# Side-chain substitutions in an antibody Fv directed at a PepSY domain-containing protein

A histidine on the face of a helix, ringed in the starting model by light-chain side chains, is the landmark of the site studied here. It belongs to a PepSY domain-containing protein from Methylocaldum marinum, possibly represented by a single domain, and the binder is an antibody Fv. All structures and binding outcomes below come from computational prediction, not from measurement.

Target sequence: MTNIRQIASFSGNYLLPIKHAYHEFSKTGLNANDYMINILESDSEVIISFEYKNLPKGFRGSIQGTPNFQVEIDKVSGQVLRSSYGR

Starting Fv: VH: EVQLVESGGGLVKPGGSLRLSCAASGFTFSSHLMHWVRQAPGKGLEWVSSINPSSDFIYYADSVKGRFTISRDNSGNSLFLQMNSLRVEDTAVYYCARDEVNYDSSGFYDPFANWGQGTLVTVSS VL: QSVLTQTPSASGTPGQRVTISCSGSRSNIGFYFSYWFQQFPGAAPQLLIYRDNNRPSGVPARFSGSKSDTSASLAISGLRSEDEAHYYCAAWDISLEAEVFGGGTKVTVL

In silico complex, binder last:
């Protein structure tokens, strides 16, 4: 019995922004498999956020070497505007 | 205080091999994306290869794919370029370059921010 | 042939304004910042303009960068004899998955 289930669906409009964001993320040396990817959108920007998958429940503080990361992309031009670690 | 010092250049015959090294100091080498860029005598700049901090993203110019291998030793603060099956058109000064990364504040990435002085590779019969 | 097409040469007398063009495409300058490098004879390149229009510390204000659509420009106002050098533009190209340089512009001070 083959068990295939859908885990996500999103507009193809975000493929190129994700490609840009992954290129920026690759410069960090972080492992994408440890991160959840969020697509955020404002009136002017697409923001691709890489958030660390798992902190233990009740954990206080941060795990060294697992910062969050985000890439901000102009919605109209598609230009990569900036990339930064999260606070 | 950032220093990049290339070595390993020299004269080699077509079909031969050379291994270039770049010794890095004055920054946290293991955190920076690194490049090789070359310049044939009297010609412009040509990007050769790039490697990210963890070595899991590596890019090559089409002209060197399958012949050159970029690598790094983060504990030894060193970047390498293994050049095999060398051709006359590979004759150039080879520069090591690093990106400036400032993700802690404005989140900017600036490629090729610092350069070494280069090492000459001459491929001639 | 370079992916980024630069004016091959430019010249002026001291005090004049010289402009260098760098023509790219959407996949490079259209999506990514342009960078400019200055190279004196016998020396390594040095970063001159970063992220289209910013100057590193120590670069005189007479150097300015700009971008329009898929083209970048470098302007040198108040040209000085020490500005005689080669100038290169660069950007990332998402389609080629490569860093791309222009062919260079030789600036001559008459």

Numbering runs sequentially along each chain, not by an antibody scheme. The prefixes H: and L: mark the binder's heavy and light chains, and residues without a prefix, such as the histidine H20, belong to the target.

The site combines a helix, running through L16 to T28, with a strand that includes L81 to Y85. Initially, CDR-L1 and CDR-L3 gather around H20 and H23, CDR-H2 covers the end of the helix, and CDR-H3 lies along the strand. Each candidate is built from the best design so far and compared with it.

## H:N52E

H:N52E is expected to reduce affinity sharply. In CDR-H2, the asparagine hydrogen-bonds to the backbone of S26, whereas the glutamate candidate has no reliable bound model. Helix ends typically expose carbonyl oxygens, which an amide can donate to and a carboxylate cannot, so a lost donor is a plausible cause.

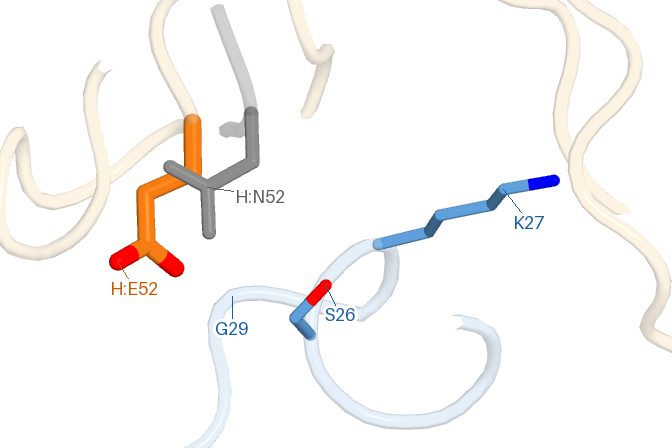
H:N52E beside target S26, K27 and G29, with the old side chain in gray, the new one in orange and target residues in blue. Only one of the repeated predictions is pictured each time, with dashes for its possible hydrogen bonds; some don't hold up in repeat predictions, and the text doesn't count them.

## H:P53S

A large loss of affinity is also expected from H:P53S. This CDR-H2 proline rests against T28 and G29, where the helix gives way to a loop, and with serine the complex cannot be modelled with confidence. Serine removes both a nonpolar ring and a restraint on the backbone, and the restraint may help to aim neighbouring H:N52.

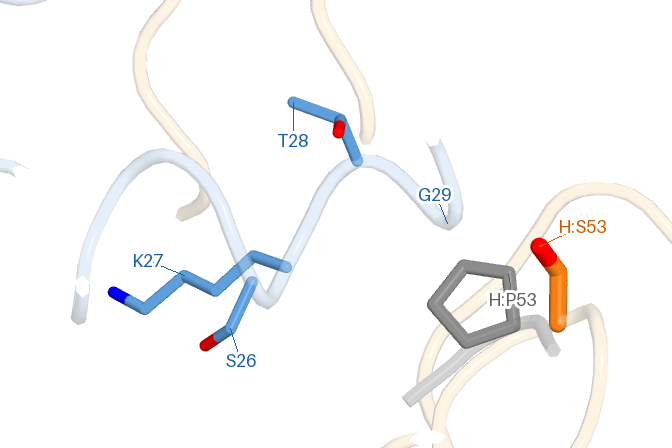
H:P53S with target residues S26 to G29.

## L:R26I

L:R26I is expected to reduce affinity severely. The CDR-L1 arginine only grazes S77, yet the isoleucine candidate finds no dependable placement. So slight a contact does not explain the result, though a branched, nonpolar residue might disturb the loop that carries L:F31 and L:Y32.

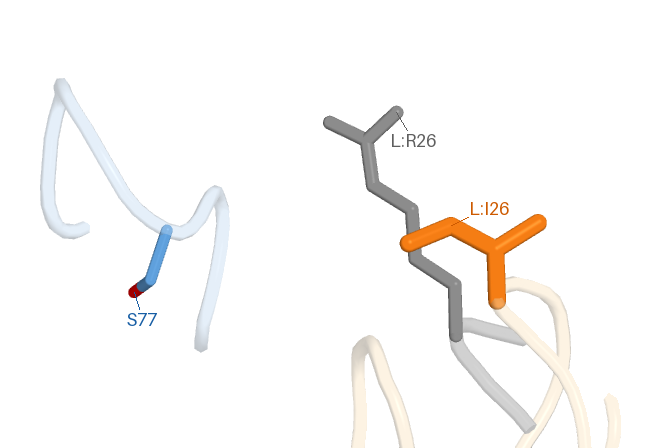
L:R26I next to target S77.

## H:G107F

H:G107F is expected to enhance affinity. The CDR-H3 glycine uses its backbone to hydrogen-bond with S83. Phenylalanine gives up that bonding and lies against R82, which H:S106 now contacts as well. Arginine's long aliphatic stem and flat guanidinium group make a good surface for an aromatic ring, which probably accounts for some of the gain.

The loop also settles differently: in this design, the backbones of H:S106 and H:F108 pair with S83. The substitution is carried forward, and the candidate becomes the best design so far.

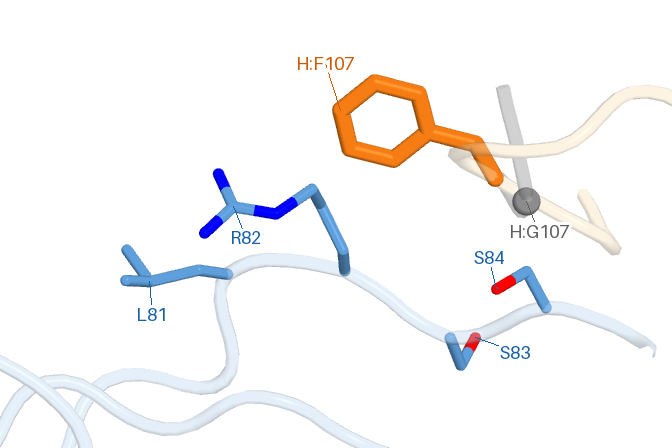
H:G107F along target residues L81 to S84.

## H:N52D

With H:N52D, affinity is expected to fall steeply. No trustworthy complex emerges to preserve the asparagine's bond to the S26 backbone. Aspartate has almost the same size and shape as asparagine, so extra length cannot be blamed here. As with glutamate, the likely problem is a negative charge where the helix end calls for a donor.

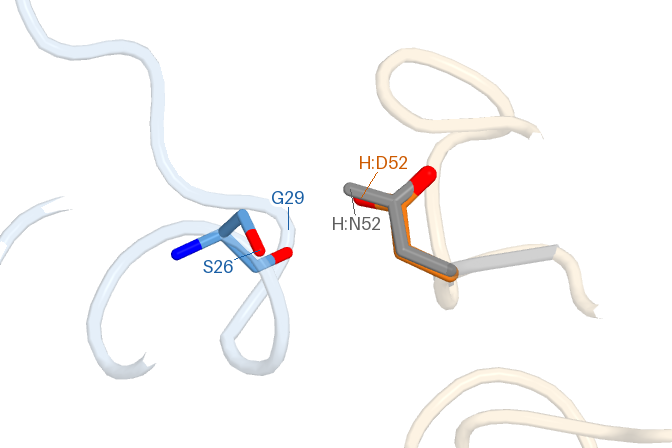
H:N52D overlaid on the earlier design's pose, near target S26 and G29.

## H:S105G

H:S105G is expected to reduce affinity. The CDR-H3 serine brushes S84, while glycine makes no lasting contact. Elsewhere, H:Y109 gains a hydrogen bond to Y85 and L:E97 meets K19, but H:P53 leaves T28. These mixed changes offer no clear explanation, although glycine may loosen a loop that has to line up with a strand.

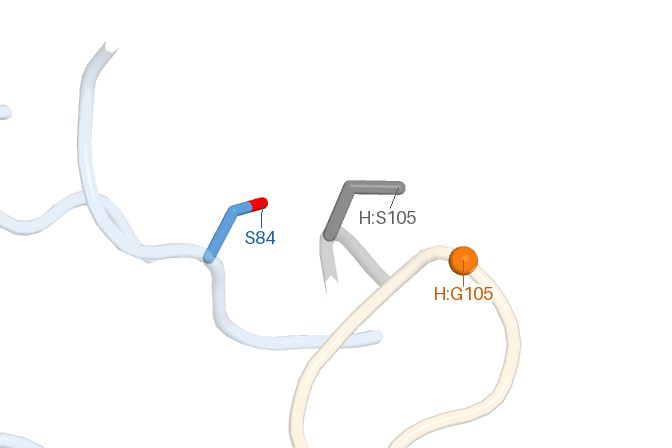
H:S105G beside target S84.

## H:N52Q

The expected effect of H:N52Q is a major reduction in affinity. Glutamine retains the amide with which asparagine bonds to the S26 backbone, yet the pose becomes uncertain. Its additional methylene may carry the donor out of position. Together, the glutamate, aspartate and glutamine candidates suggest that this spot requires both a neutral amide and a short reach.

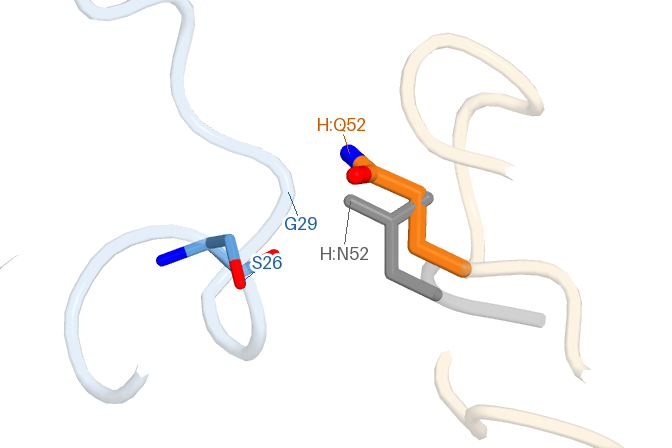
H:N52Q near target S26 and G29.

## H:S106Y

H:S106Y is expected to reduce affinity greatly. The serine sits against R82 and pairs its backbone with S83, but the tyrosine candidate gives no convincing bound structure. With H:F107 already on R82, another large ring may crowd the strand and prevent the backbones from meeting. An aromatic residue that suits one position need not suit its neighbour.

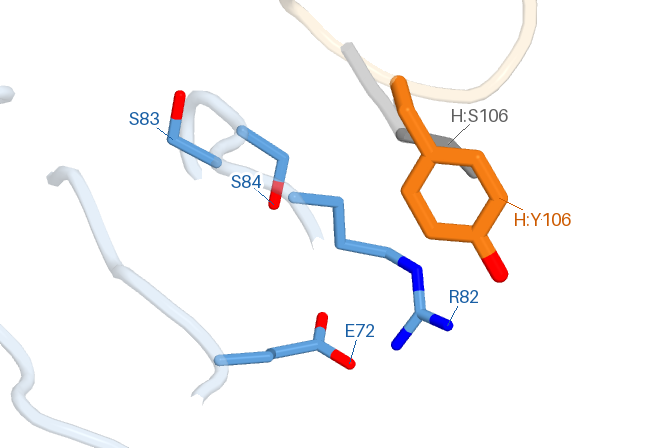
H:S106Y with target E72, R82, S83 and S84.

## H:F57L

For H:F57L, the prediction is a pronounced drop in affinity. This CDR-H2 phenylalanine covers Y22 and S26 on the helix, and leucine leaves the binding geometry unresolved. Since both residues are hydrophobic, the difference probably lies in shape: a broad, flat ring can span this patch better than a shorter, branched chain.

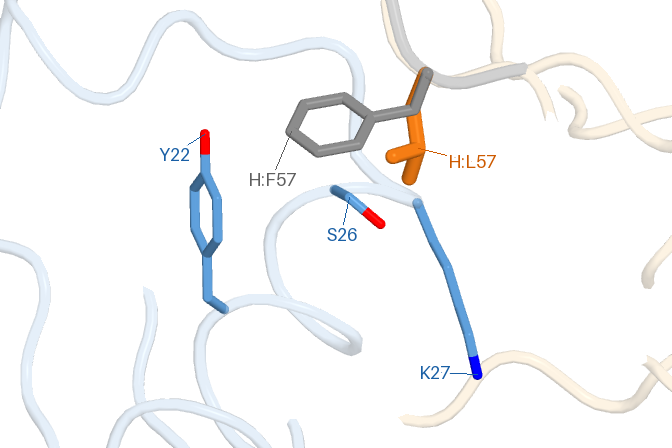
H:F57L overlaid on the earlier design's pose, beside target Y22, S26 and K27.

## L:D52N

L:D52N is expected to reduce affinity. In CDR-L2, aspartate and asparagine alike only skim Q79. The visible change lies elsewhere, as L:Y32 stops packing against H23. Removing the charge may subtly shift the adjacent CDR-L1, but the contact at Q79 does not itself account for the outcome.

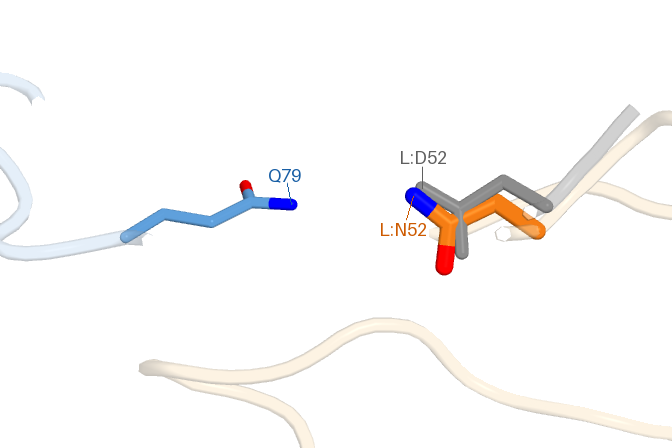
L:D52N next to target Q79.

## H:F108L

H:F108L is expected to enhance affinity. In the best design so far, this CDR-H3 phenylalanine reaches between helix and strand, touching K27, T28, F69, S83 and Y85. Leucine keeps the backbone hydrogen bond with S83 but confines its packing to Y85. CDR-H2 shifts too: H:N52 gains contact with K27, H:P53 leaves T28 and G29, and H:S54 loses its bond to the G29 backbone.

More contact is therefore not always better. The ring may have been wedged too tightly, with leucine allowing an easier fit, although the contacts alone do not establish this. The best design so far now carries H:G107F/H:F108L.

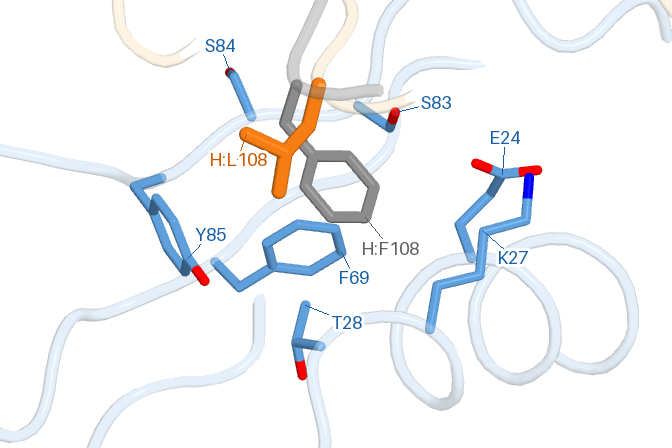
H:F108L among target E24, K27, T28, F69, S83, S84 and Y85.

## H:P111H

Affinity is expected to decline drastically with H:P111H. The proline has no persistent contact with the target, yet histidine yields no credible complex. Any explanation is thus indirect. Proline near the base of CDR-H3 may hold the loop in the shape that presents its tip to the strand.

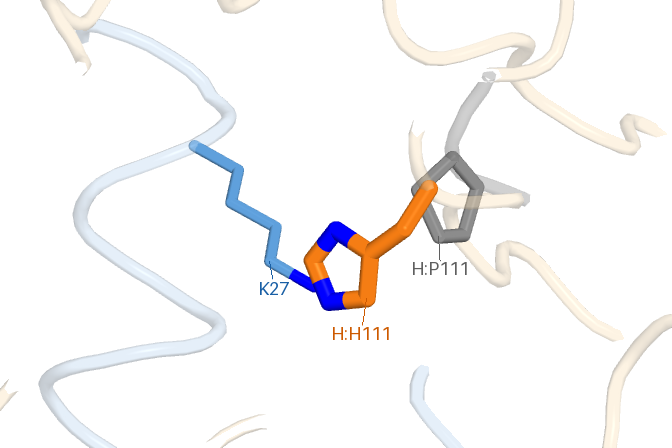
H:P111H with target K27.

## L:Y32S

L:Y32S is expected to reduce affinity by a wide margin. The CDR-L1 tyrosine hydrogen-bonds to H20 and packs against H20, H23 and V80, linking the helix to the segment beside it. With serine, no well-defined pose remains. Serine also has a hydroxyl, but presumably can neither deliver it far enough nor fill the space left by the ring.

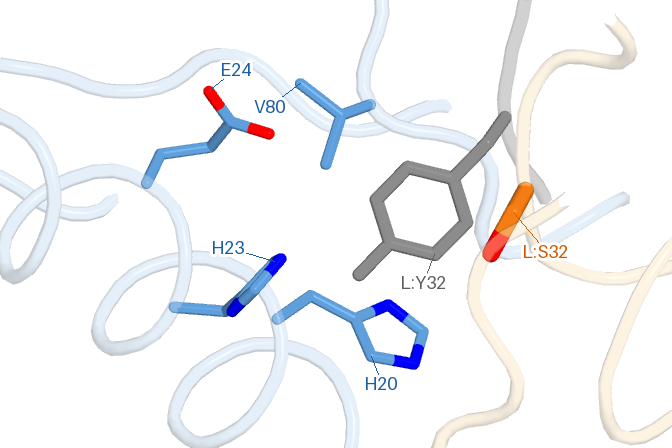
L:Y32S among target H20, H23, E24 and V80.

## H:F107G

H:F107G restores the original glycine and is expected to reduce affinity heavily. The phenylalanine lies on R82 and S83, and without it the Fv cannot be placed reliably. This supports the value of the ring. Glycine did permit a bound pose while position 108 held phenylalanine, which suggests that the benefit of H:L108 depends on H:F107.

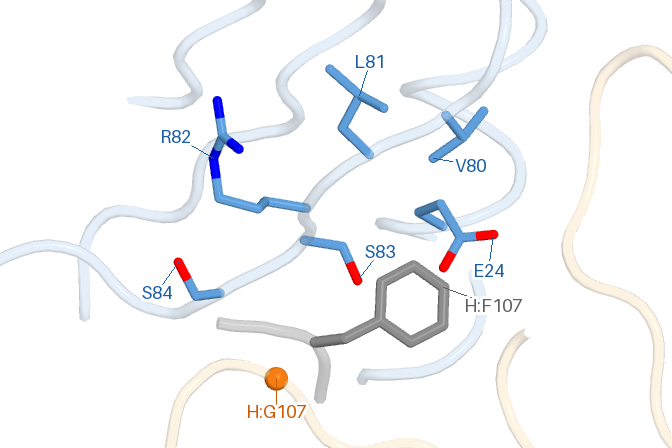
H:F107G overlaid on the earlier design's pose, with target E24 and V80 to S84.

## L:F31L

A much lower affinity is predicted for L:F31L. This CDR-L1 phenylalanine nestles against L16, H20 and G78, while its backbone hydrogen-bonds with that of V80. The leucine candidate has no secure binding mode. Leucine could in principle form the same backbone bond, so the loss probably begins with poorer filling of the space between helix and loop.

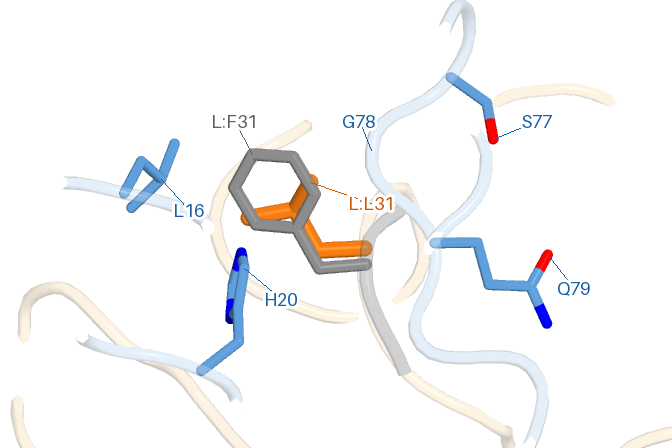
L:F31L overlaid on the earlier design's pose, with target L16, H20, S77, G78 and Q79.

## H:S106D

H:S106D is expected to leave affinity essentially unchanged. Aspartate preserves the serine's packing on R82 and its backbone bond with S83, and adds a salt bridge to R82. Meanwhile, L:F33 loses contact with L81. That loss, or the cost of stripping water from the charged groups, may cancel the benefit of the ion pair. Set against tyrosine, aspartate suggests that this position tolerates charge more readily than bulk. Serine is retained.

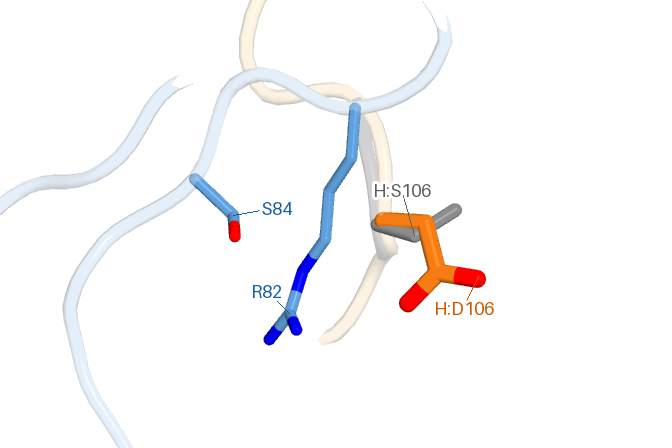
H:S106D beside target R82 and S84.

## L:I94H

L:I94H is expected to reduce affinity dramatically. The CDR-L3 isoleucine packs against K19 and H20, whereas histidine leaves the complex poorly determined. Isoleucine probably suits the hydrocarbon stem of the lysine and the face of the target's histidine, where a polar, flat imidazole would fit less well.

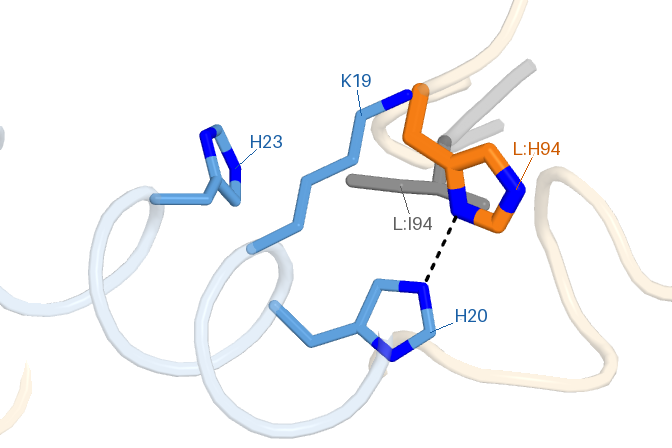
L:I94H next to target K19, H20 and H23.

## The final design

The best design overall is H:G107F/H:F108L, with a confidently modelled interface and a predicted affinity far above that of the starting Fv.

Final Fv: VH: EVQLVESGGGLVKPGGSLRLSCAASGFTFSSHLMHWVRQAPGKGLEWVSSINPSSDFIYYADSVKGRFTISRDNSGNSLFLQMNSLRVEDTAVYYCARDEVNYDSSFLYDPFANWGQGTLVTVSS VL: QSVLTQTPSASGTPGQRVTISCSGSRSNIGFYFSYWFQQFPGAAPQLLIYRDNNRPSGVPARFSGSKSDTSASLAISGLRSEDEAHYYCAAWDISLEAEVFGGGTKVTVL

Although both substitutions lie in CDR-H3, the interface also differs elsewhere. H:Y59 now hydrogen-bonds to H23 and packs against it, while H:Y109 bonds to the K27 backbone and extends its packing to T28. The light chain keeps its original contacts.

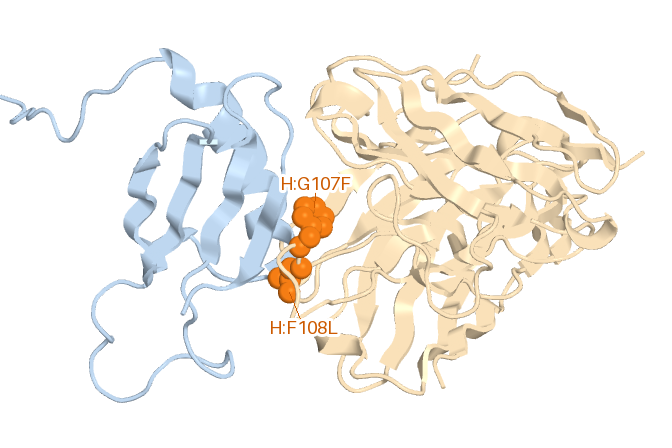
The whole final complex, with the target in pale blue, the binder in pale orange and the side chains changed by H:G107F/H:F108L as orange spheres.

## What the target wants from a binder

Along the strand, the predictions favor a CDR-H3 that pairs its backbone with S83. They favor a small residue at H:106, an aromatic ring at H:107 against R82 and, given that ring, leucine at H:108 against Y85. A salt bridge from H:106 to R82 brings no expected advantage.

Around H20, they favor the aromatic L:F31 and L:Y32 and the aliphatic L:I94. Toward the end of the helix, they favor the ring of H:F57 over Y22 and the short, neutral amide of H:N52 at the S26 backbone. H:L33, H:Y59, H:Y103, H:Y109, L:F33 and L:W92 also contribute to the modelled interface, but their preferences are untested.

The predictions argue against acidic or longer residues at H:52, a large ring at H:106, and smaller replacements for the aromatics at H:57, H:107, L:31 and L:32. They also favor keeping H:P53, H:S105, H:P111, L:R26 and L:D52, which touch the target little or not at all in the final design but may shape the loops that do.